The target is sirohydrochlorin cobaltochelatase from bacteria, with this sequence: MKAVILLGHGSRVPGAGKDMGNVAQILKEKYTLDMVKTCHMSRLGPHFPETLAACVSEGANEVIVIPYFLNMGLHIRLDIPEMMQAEAEKYPDIKIIYGKHLGYDDSFADIIKKELTNLLN

The starting binder is an antibody Fv: VH: EVQLVQSGAEVKKPGSSVKVSCKASGGDFKQHSISWVRQAPGQGLEWMGGIYPIFEFANYAQKFQGRVTITADESTSTAYMELSSLRSEDTAVYYCARSEIFSTLLDSWGQGTLVTVSS VL: NFMLTQPHSVSESPGKTVTISCTRSSGSITDSYVYWYQQRPGSAPTTVIYRNDKRASGVPDRFSGSIDSSSNSASLTISGLKTEDEADYYCQSKDRSHRAIVFGGGTKLTVL

Folding the sequences together gives this model.
């Protein structure tokens, strides 16, 4: 079974991960995915170790990790590989695939234009 | 089949720099990391650093911090190691080696590049 | 960084068993997996053992790896020793706190 994990930066604000959670639900439904979970690098949880453990306990043997960042700072670039190596060693039979962070996409300009249009009217 | 092909041997003077290339064929370059490991004549293996191309980030052994720069070019599936301020004790065979992105196993090695530093 | 200490050399007769140790100087040997490489003169290293005790593809079953937490060490054992086993052997592990790969000093195996 394949699992997808959206990995966010994290926030001290309770409930700040709601938007990523909504995206995860739409991904699961639109693409008929068996398992889509969300977690955070820091601050309020859930965090990657417990989220990966949940995927494994629910039957995943392949996990696709997609960083839910527009920008990746130096600390995140440093921390993600080390975290992923440590967790991969705990589950040697689990295949982990890592995707690029969101980065640039023309659709972000479209989203911004909707808000800009509303404010200019 | 995965192959790592390194640039040819070099002879350098003390104080200069060397840049060794490592072209990977086979597999997905983004799902791997590249390490650089050197071996002085009659000596053991010494890890210098490594790069995760998908993160555009390199780690370095403390001994080489400030003298080594490791880079990668995804479009050509090539990693590079540049060692500056060369000394005679930098004479060694320089290997690149590949790992799955979240493994520490060096599962494929280049043929090695002899760098000789002499006056 | 921690160090991985190996004997400088070992020798044994064909058909016998040899064990090469790899002792970790600080922290636990179980903090990270141990890997073993074989290197013949003039050649790049090749994997023999991965993840403590798994044989790489094509490696004979007379090669085995083990971990001993009480001595804070890993071991490579070669039974039924053959002349083609004559090579240098390196252990390797990860130092997570320094984000560094660490090699042992290497062991020259001579088959007499």
């Amino acid at each position: 079974m394949k699992a997808v994990i959206l990995l966010g930066h994290g926030s001290r604000v309770p409930g700040a991960g709601k938007d990523m959670g909504n995206v995860a639900q739409i991904l699961k439904e639109k693409y008929t995915l068996d398992m889509v979970k969300t977690c955070h690098m820091s601050r309020l949880g859930p965090h990657f170790p417990e989220t990966l453990a949940a995927c494994v306990s629910e039957g995943a043997n392949e996990v696709i990790v997609i960083p839910y960042f527009l920008n990746m700072g130096l600390h995140i670039r440093l921390d993600i590989p080390e975290m992923m190596q440590a967790e991969a060693e705990k589950y040697p039979d689990i295949k982990i695939i890592y995707g690029k962070h969101l980065g640039y996409d023309d659709s972000f300009a479209d989203i911004i234009k909707k808000e800009l249009t509303n404010l200019l009217n | 089949e995965v192959q790592l092909v390194q640039s040819g041997a070099e002879v350098k003077k003390p104080g200069s720099s060397v840049k060794v290339s490592c072209k990977a064929s086979g597999g997905d370059f983004k799902q791997h990391s590249i390490s650089w490991v050197r071996q002085a004549p009659g000596q053991g293996l010494e890890w210098m650093g490594g790069i995760y191309p998908i993160f555009e980030f390199a780690n370095y052994a403390q001994k080489f911090q400030g003298r080594v720069t490791i880079t990668a070019d995804e479009s050509t599936s090539t990693a590079y190691m540049e060692l500056s301020s060369l000394r005679s004790e930098d004479t060694a065979v320089y290997y690149c080696a590949r790992s799955e992105i979240f493994s520490t196993l060096l599962d494929s090695w280049g043929q090695g590049t002899l760098v000789t530093v002499s006056s | 960084n921690f160090m991985l200490t190996q004997p400088h050399s070992v020798s044994e007769s064909p058909g016998k068993t040899v064990t090469i140790s790899c002792t970790r100087s600080s922290g636990s040997i179980t903090d990270s997996y141990v890997y073993w490489y074989q290197q013949r003169p003039g050649s790049a290293p090749t994997t023999v053992i991965y993840r403590n005790d798994k044989r790489a593809s094509g490696v004979p079953d007379r090669f085995s790896g083990s971990i001993d937490s009480s001595s804070n060490s890993a071991s490579l054992t070669i039974s039924g020793l053959k002349t083609e086993d004559e090579a240098d052997y390196y252990c390797q592990s990860k130092d997570r706190s320094h984000r560094a790969i660490v090699f042992g000093g290497g062991t020259k195996l001579t088959v007499l």

Binder residues carry the prefix H: for the heavy chain or L: for the light chain, and target residues have no prefix. Numbering is sequential along each chain rather than by an antibody scheme. All structures and effects on binding here are computed estimates, and none has been tested by experiment.

The site consists of a helical stretch from Leu74 to Glu89, a strand from Ile96 to Tyr98, and the loop residues Met72, Pro92, Gly99 and Lys100. The heavy chain covers its largely nonpolar part: CDR-H2 lies across Leu78, Ile80, Pro81 and Tyr98, while H:Phe102 of CDR-H3 sits between helix and strand. The light chain faces the acidic Asp79, Glu82 and Glu89.

Trial 1 makes the swap H:F57I in CDR-H2 and scores above the starting design. H:Phe57 rests against Leu74, Arg77 and Leu78, and isoleucine keeps Arg77 and Leu78 while letting go of Leu74. A compact aliphatic side chain may fit this helical surface more comfortably than a ring, even though it reaches less of it. This variant becomes the working design, the best so far, on which the next swaps are made and against which they are judged.

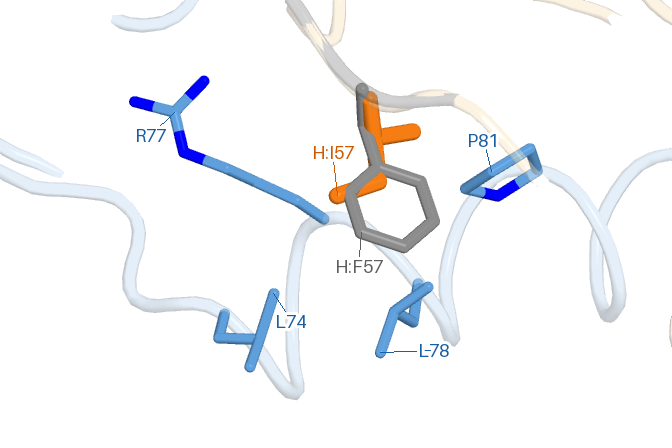
H:F57I is shown with the old side chain in gray, the new one in orange, and the target's Leu74, Arg77, Leu78 and Pro81 in blue. Each close-up shows one of several predicted models, with close polar atoms joined by dashes; a bond that most other predictions lack is treated as absent in the text.

Trial 2 combines H:F55L with H:I57V and is predicted to stabilize the complex. H:Leu55 preserves the phenylalanine's backbone hydrogen bond to Arg77 and its packing against Ile80, Pro81 and Tyr98, while H:Val57 still meets Arg77 and Leu78. In CDR-H3, H:Ile101 gains contact with Tyr98, and H:Phe102 takes over from H:Ser103 and H:Thr104 at Gln85. H:Glu56 loses its salt bridge to Arg77. The smaller side chains may let the heavy chain settle better, though neither can be credited alone. Both enter the working design.

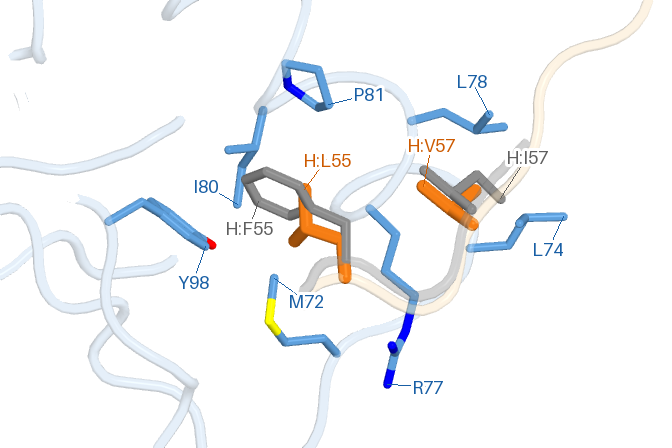
H:F55L and H:I57V appear with Arg77, Leu78, Ile80, Pro81 and Tyr98.

Trial 3, H:L55Y, is predicted to be severely damaging. Tyrosine keeps the backbone bond to Arg77, reaches Met72 and hydrogen bonds to the backbone of Gly99, but gives up leucine's contact with Tyr98. Nearby, H:Tyr52 trades its hydrogen bond to Gln85 for one to Glu82, and H:Ile54 loses Lys100. The long, polar-tipped ring probably displaces its neighbors, a cost that new hydrogen bonds need not repay. Leucine stays.

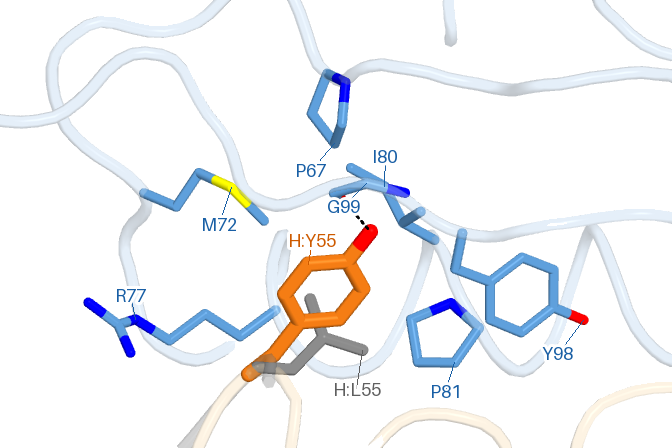
H:L55Y is drawn among Met72, Arg77, Ile80, Pro81, Tyr98 and Gly99.

Trial 4 pairs L:K94T and L:R99K in CDR-L3, and computed binding goes down. L:Lys94 forms a salt bridge with Glu82 and a hydrogen bond with Gln85, whereas threonine only grazes Gln85. L:Arg99 bridges to Asp79, whereas lysine there turns to Glu82. The loop thus loses a positive charge and its link to Asp79, a likely penalty opposite an acidic surface. Neither swap is kept.

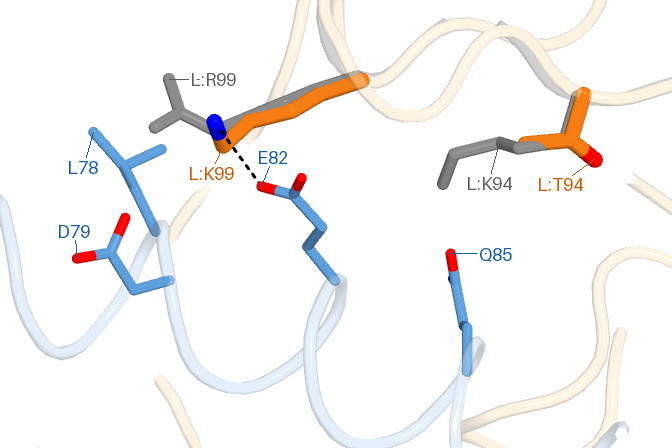
L:K94T and L:R99K are shown facing Leu78, Asp79, Glu82 and Gln85.

Trial 5 makes L:R99H alone and gives a poorer predicted binder. Histidine lies against Glu82 and hydrogen bonds to it, but arginine's salt bridge to Asp79 and its contact with Leu78 are gone. Histidine is shorter and mostly neutral, which suggests that reach and charge both matter here. The working design retains arginine.

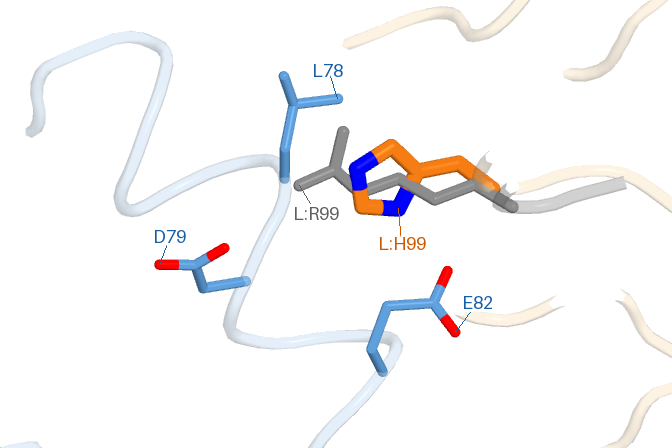
L:R99H appears beside Leu78, Asp79 and Glu82.

Trial 6, with H:V57N and H:T104N, scores below the working design. H:Asn57 keeps valine's contacts and adds a hydrogen bond to the backbone of Arg77, but H:Leu55 loses Ile80. In CDR-H3, H:Asn104 stays at the fringe near Gln85, as threonine does, and also brushes Glu89. Stripping water from an amide beside Leu78 may cost more than the new bond returns, although either swap could be responsible. Both are dropped.

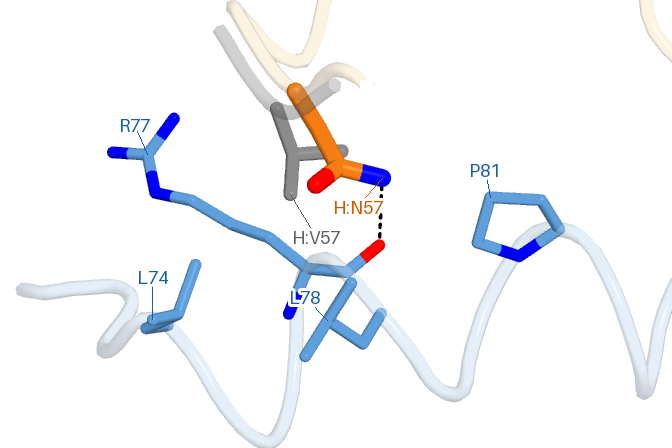
H:V57N is shown with Leu74, Arg77, Leu78 and Pro81.

Trial 7 introduces H:V57D and L:R99Y, and computed binding falls steeply. The variant cannot be placed reliably on the target, so its contacts cannot be read. On chemical grounds alone, aspartate puts a charge where valine meets the nonpolar Leu78, and tyrosine removes the charge that pairs with Asp79. The working design is unchanged.

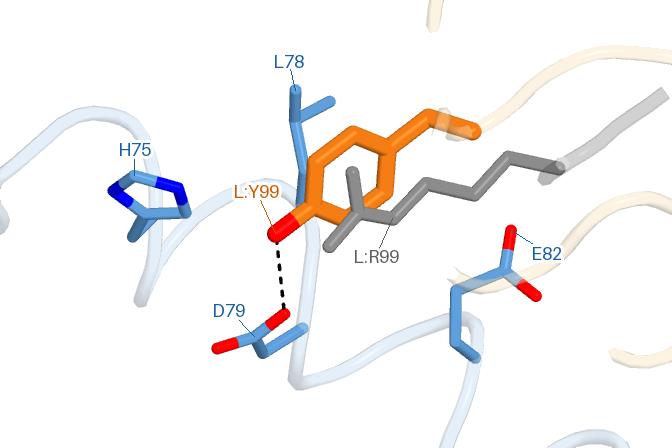
L:R99Y is drawn with His75, Leu78, Asp79 and Glu82.

Trial 8, H:F102W, is predicted to be tolerated, with no clear gain. Tryptophan meets the same residues as phenylalanine: Pro81, Met84, Gln85, Ile96 and Tyr98. Elsewhere, H:Ile101 loses Tyr98 and L:Arg99 gains a hydrogen bond to the backbone of Leu78. The groove between helix and strand seems to accept a larger ring without rewarding it, and phenylalanine remains.

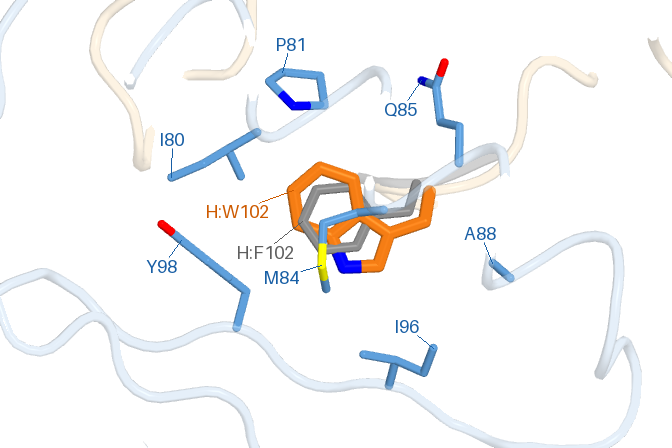
H:F102W sits among Pro81, Met84, Gln85, Ile96 and Tyr98.

Trial 9 makes H:N59E in CDR-H2 and scores about level with the working design. Asparagine only skims Leu78, while glutamate brings a negative charge near Glu82. H:Glu56 meanwhile gains a salt bridge to Lys100, which may offset the repulsion. The swap is not carried forward.

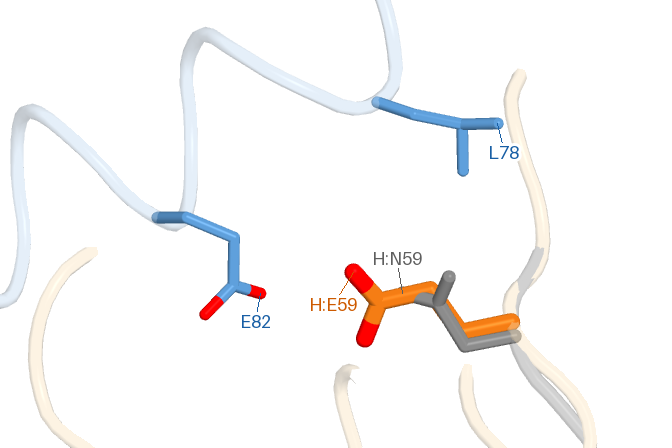
H:N59E is shown near Leu78 and Glu82.

Trial 10 joins H:E56D to L:R51F and leaves computed binding about the same. Either acid at H:56 makes only marginal contact with Arg77. In CDR-L2, phenylalanine lies against Pro92 as arginine does, but cannot hydrogen bond to its backbone. That bond therefore appears dispensable, at least in this pairing. Neither swap is adopted.

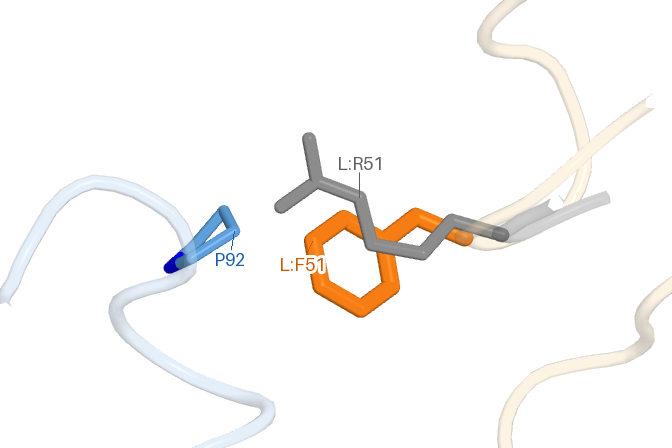
L:R51F appears next to Pro92.

Trial 11, L:R96K in CDR-L3, is predicted to be neutral. Lysine keeps the salt bridge to Glu89 and loses arginine's contact with Ala86, suggesting that the charge counts for more than that packing. The working design keeps arginine.

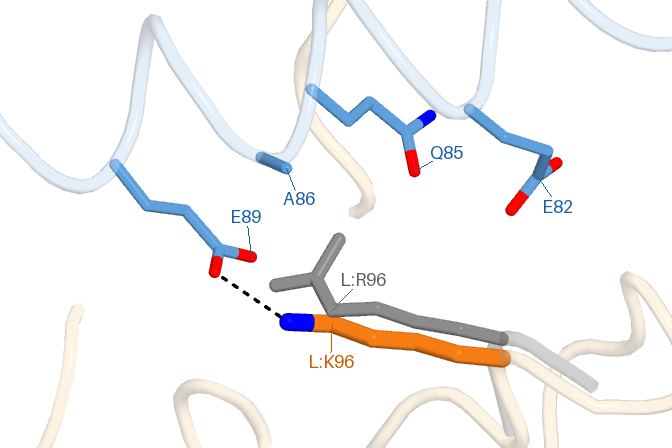
L:R96K is drawn with Glu82, Gln85, Ala86 and Glu89.

Trial 12 makes L:D31H in CDR-L1, and computed binding hardly moves. Both side chains have only glancing contact with Glu89. Removing an acid near an acidic surface might be expected to help, but this position is probably too peripheral. The swap is set aside.

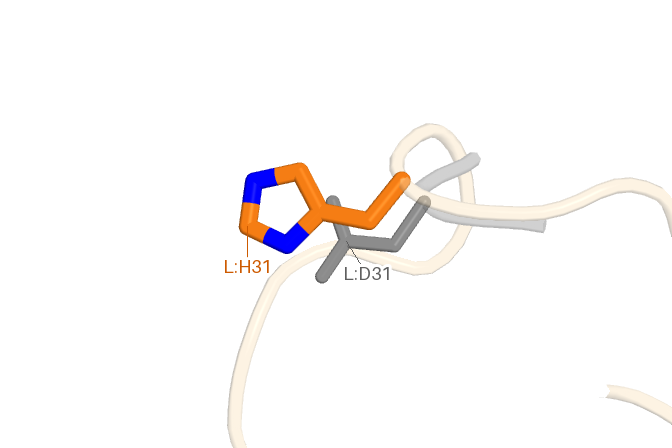
L:D31H is shown with no target residue close enough to be drawn.

Trial 13 combines H:Y52N and H:L55V and gives a much poorer predicted binder. H:Tyr52 lies against Pro81 and hydrogen bonds to Gln85, whereas asparagine scarcely reaches Pro81. H:Val55 holds on to Arg77 and Pro81 but lacks leucine's contacts with Ile80 and Tyr98. Shortening both side chains plausibly hollows out the center of the interface, and new outlying contacts, such as H:Gln31 with Ile97, do not appear to compensate. Both swaps are discarded.

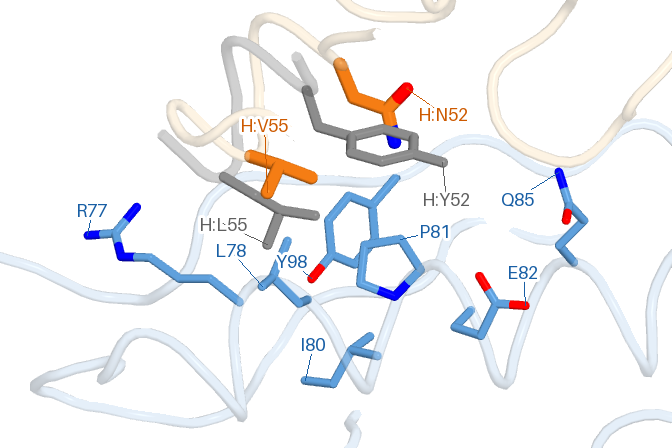
H:Y52N and H:L55V appear with Arg77, Ile80, Pro81, Gln85 and Tyr98.

Trial 14, with H:K30L and H:T104I, is predicted to be advantageous. H:Lys30 in CDR-H1 has no steady contact, and leucine there just brushes Lys100. H:Ile104, like threonine, only grazes Gln85, while L:Ser32 gains a hydrogen bond to Glu89. These contacts do not clearly explain the gain. Relief of charge repulsion is one possibility, since H:Lys30 lies near Lys100 in the starting complex, but neither swap is tested alone. Both join the working design.

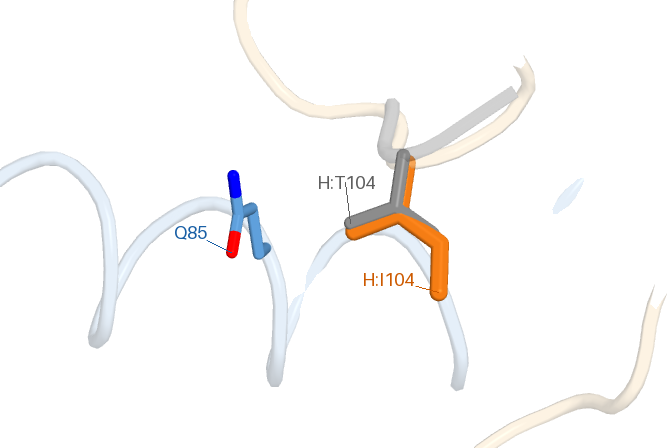
H:T104I is shown beside Gln85.

Trial 15 pairs H:I54W with L:R96N and is predicted to destabilize the complex greatly. H:Ile54 in CDR-H2 lies along Tyr98, Gly99 and Lys100, whereas tryptophan keeps only Tyr98 and reaches toward Ile80. L:Asn96 loses arginine's salt bridge to Glu89 and its contact with Ala86. The hydrogen bonds from H:Tyr52 to Gln85 and from L:Ser32 to Glu89 also disappear. With both chains disturbed, the loss cannot be assigned to one swap, and neither is kept.

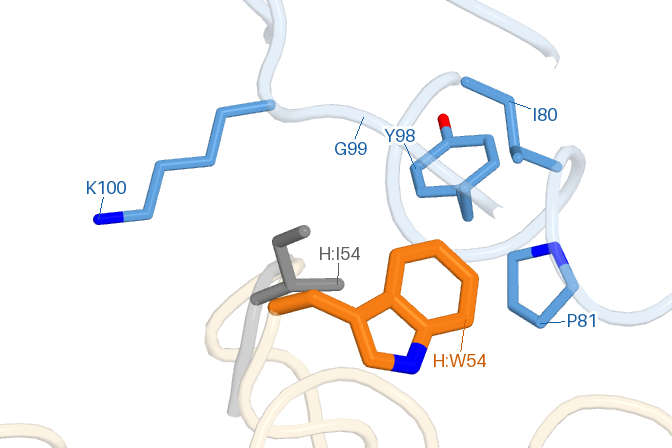
H:I54W is drawn with Ile80, Pro81, Tyr98, Gly99 and Lys100.

Trial 16 pairs H:I54W with H:L30T and scores far below the working design. Threonine at H:30 is as marginal to Lys100 as leucine is. H:Trp54 again loses Gly99 and Lys100, and H:Leu55 comes away from Ile80. Because a large drop recurs with L:Arg96 intact, the bulky tryptophan is the likeliest cause, though it is never tried alone. The working design stands.

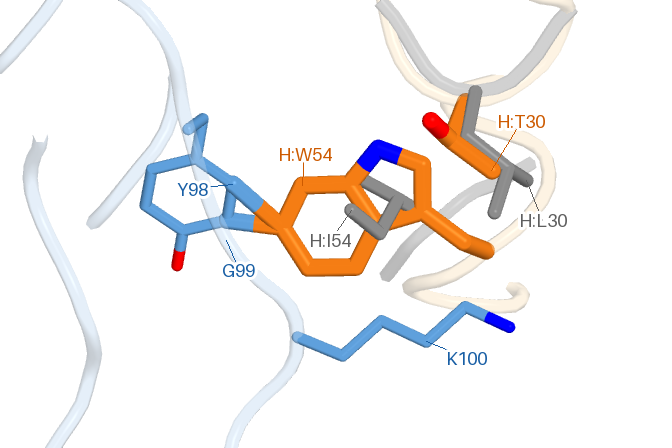
H:I54W and H:L30T appear with Tyr98, Gly99 and Lys100.

Trial 17, H:E56Y, is predicted to be tolerated, with essentially no change. Tyrosine, like glutamate, makes only slight contact with Arg77, and H:Leu55 picks up Met72. Glutamate, aspartate and tyrosine all fare similarly at H:56, so this side chain probably contributes little. The swap is not retained.

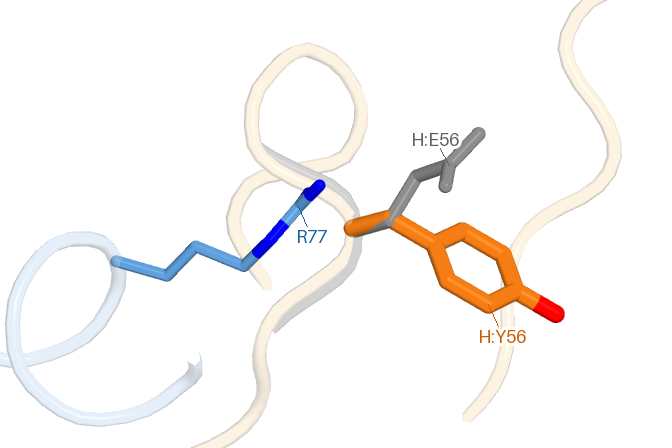
H:E56Y is shown near Arg77.

The best design overall is the working design from trial 14, which differs from the start by H:K30L, H:F55L, H:F57V and H:T104I and is a far better predicted binder: VH: EVQLVQSGAEVKKPGSSVKVSCKASGGDFLQHSISWVRQAPGQGLEWMGGIYPILEVANYAQKFQGRVTITADESTSTAYMELSSLRSEDTAVYYCARSEIFSILLDSWGQGTLVTVSS VL: NFMLTQPHSVSESPGKTVTISCTRSSGSITDSYVYWYQQRPGSAPTTVIYRNDKRASGVPDRFSGSIDSSSNSASLTISGLKTEDEADYYCQSKDRSHRAIVFGGGTKLTVL

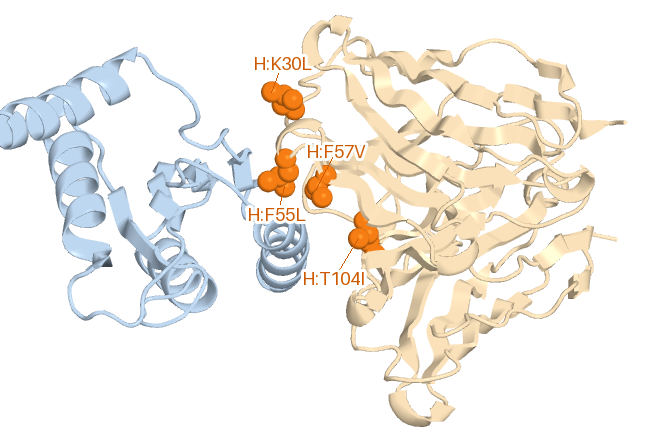
The whole final complex is shown with the target in pale blue, the binder in pale orange, and the side chains that differ from the start as orange spheres.

Against this target, the predictions favor a closely fitted nonpolar center. That means medium-sized aliphatic side chains in CDR-H2: H:Ile54 along Tyr98 to Lys100, H:Leu55 against Ile80, Pro81 and Tyr98, and H:Val57 against Arg77 and Leu78. Aromatic rings suit H:52, where tyrosine also bonds to Gln85, and H:102, where phenylalanine and tryptophan serve about equally. Leucine at H:30 and isoleucine at H:104 are favored as a pair, for reasons that remain uncertain.

Opposite the acidic helix, the predictions favor long, positively charged side chains in CDR-L3: lysine at L:94 for Glu82, arginine or lysine at L:96 for Glu89, and arginine at L:99 for Asp79. They allow some freedom at H:56, H:59, L:31 and L:51. They disfavor tyrosine at H:55, as well as variants that put tryptophan at H:54, shorten H:52 and H:55 together, place a polar or acidic group at H:57, or strip positive charge from CDR-L3.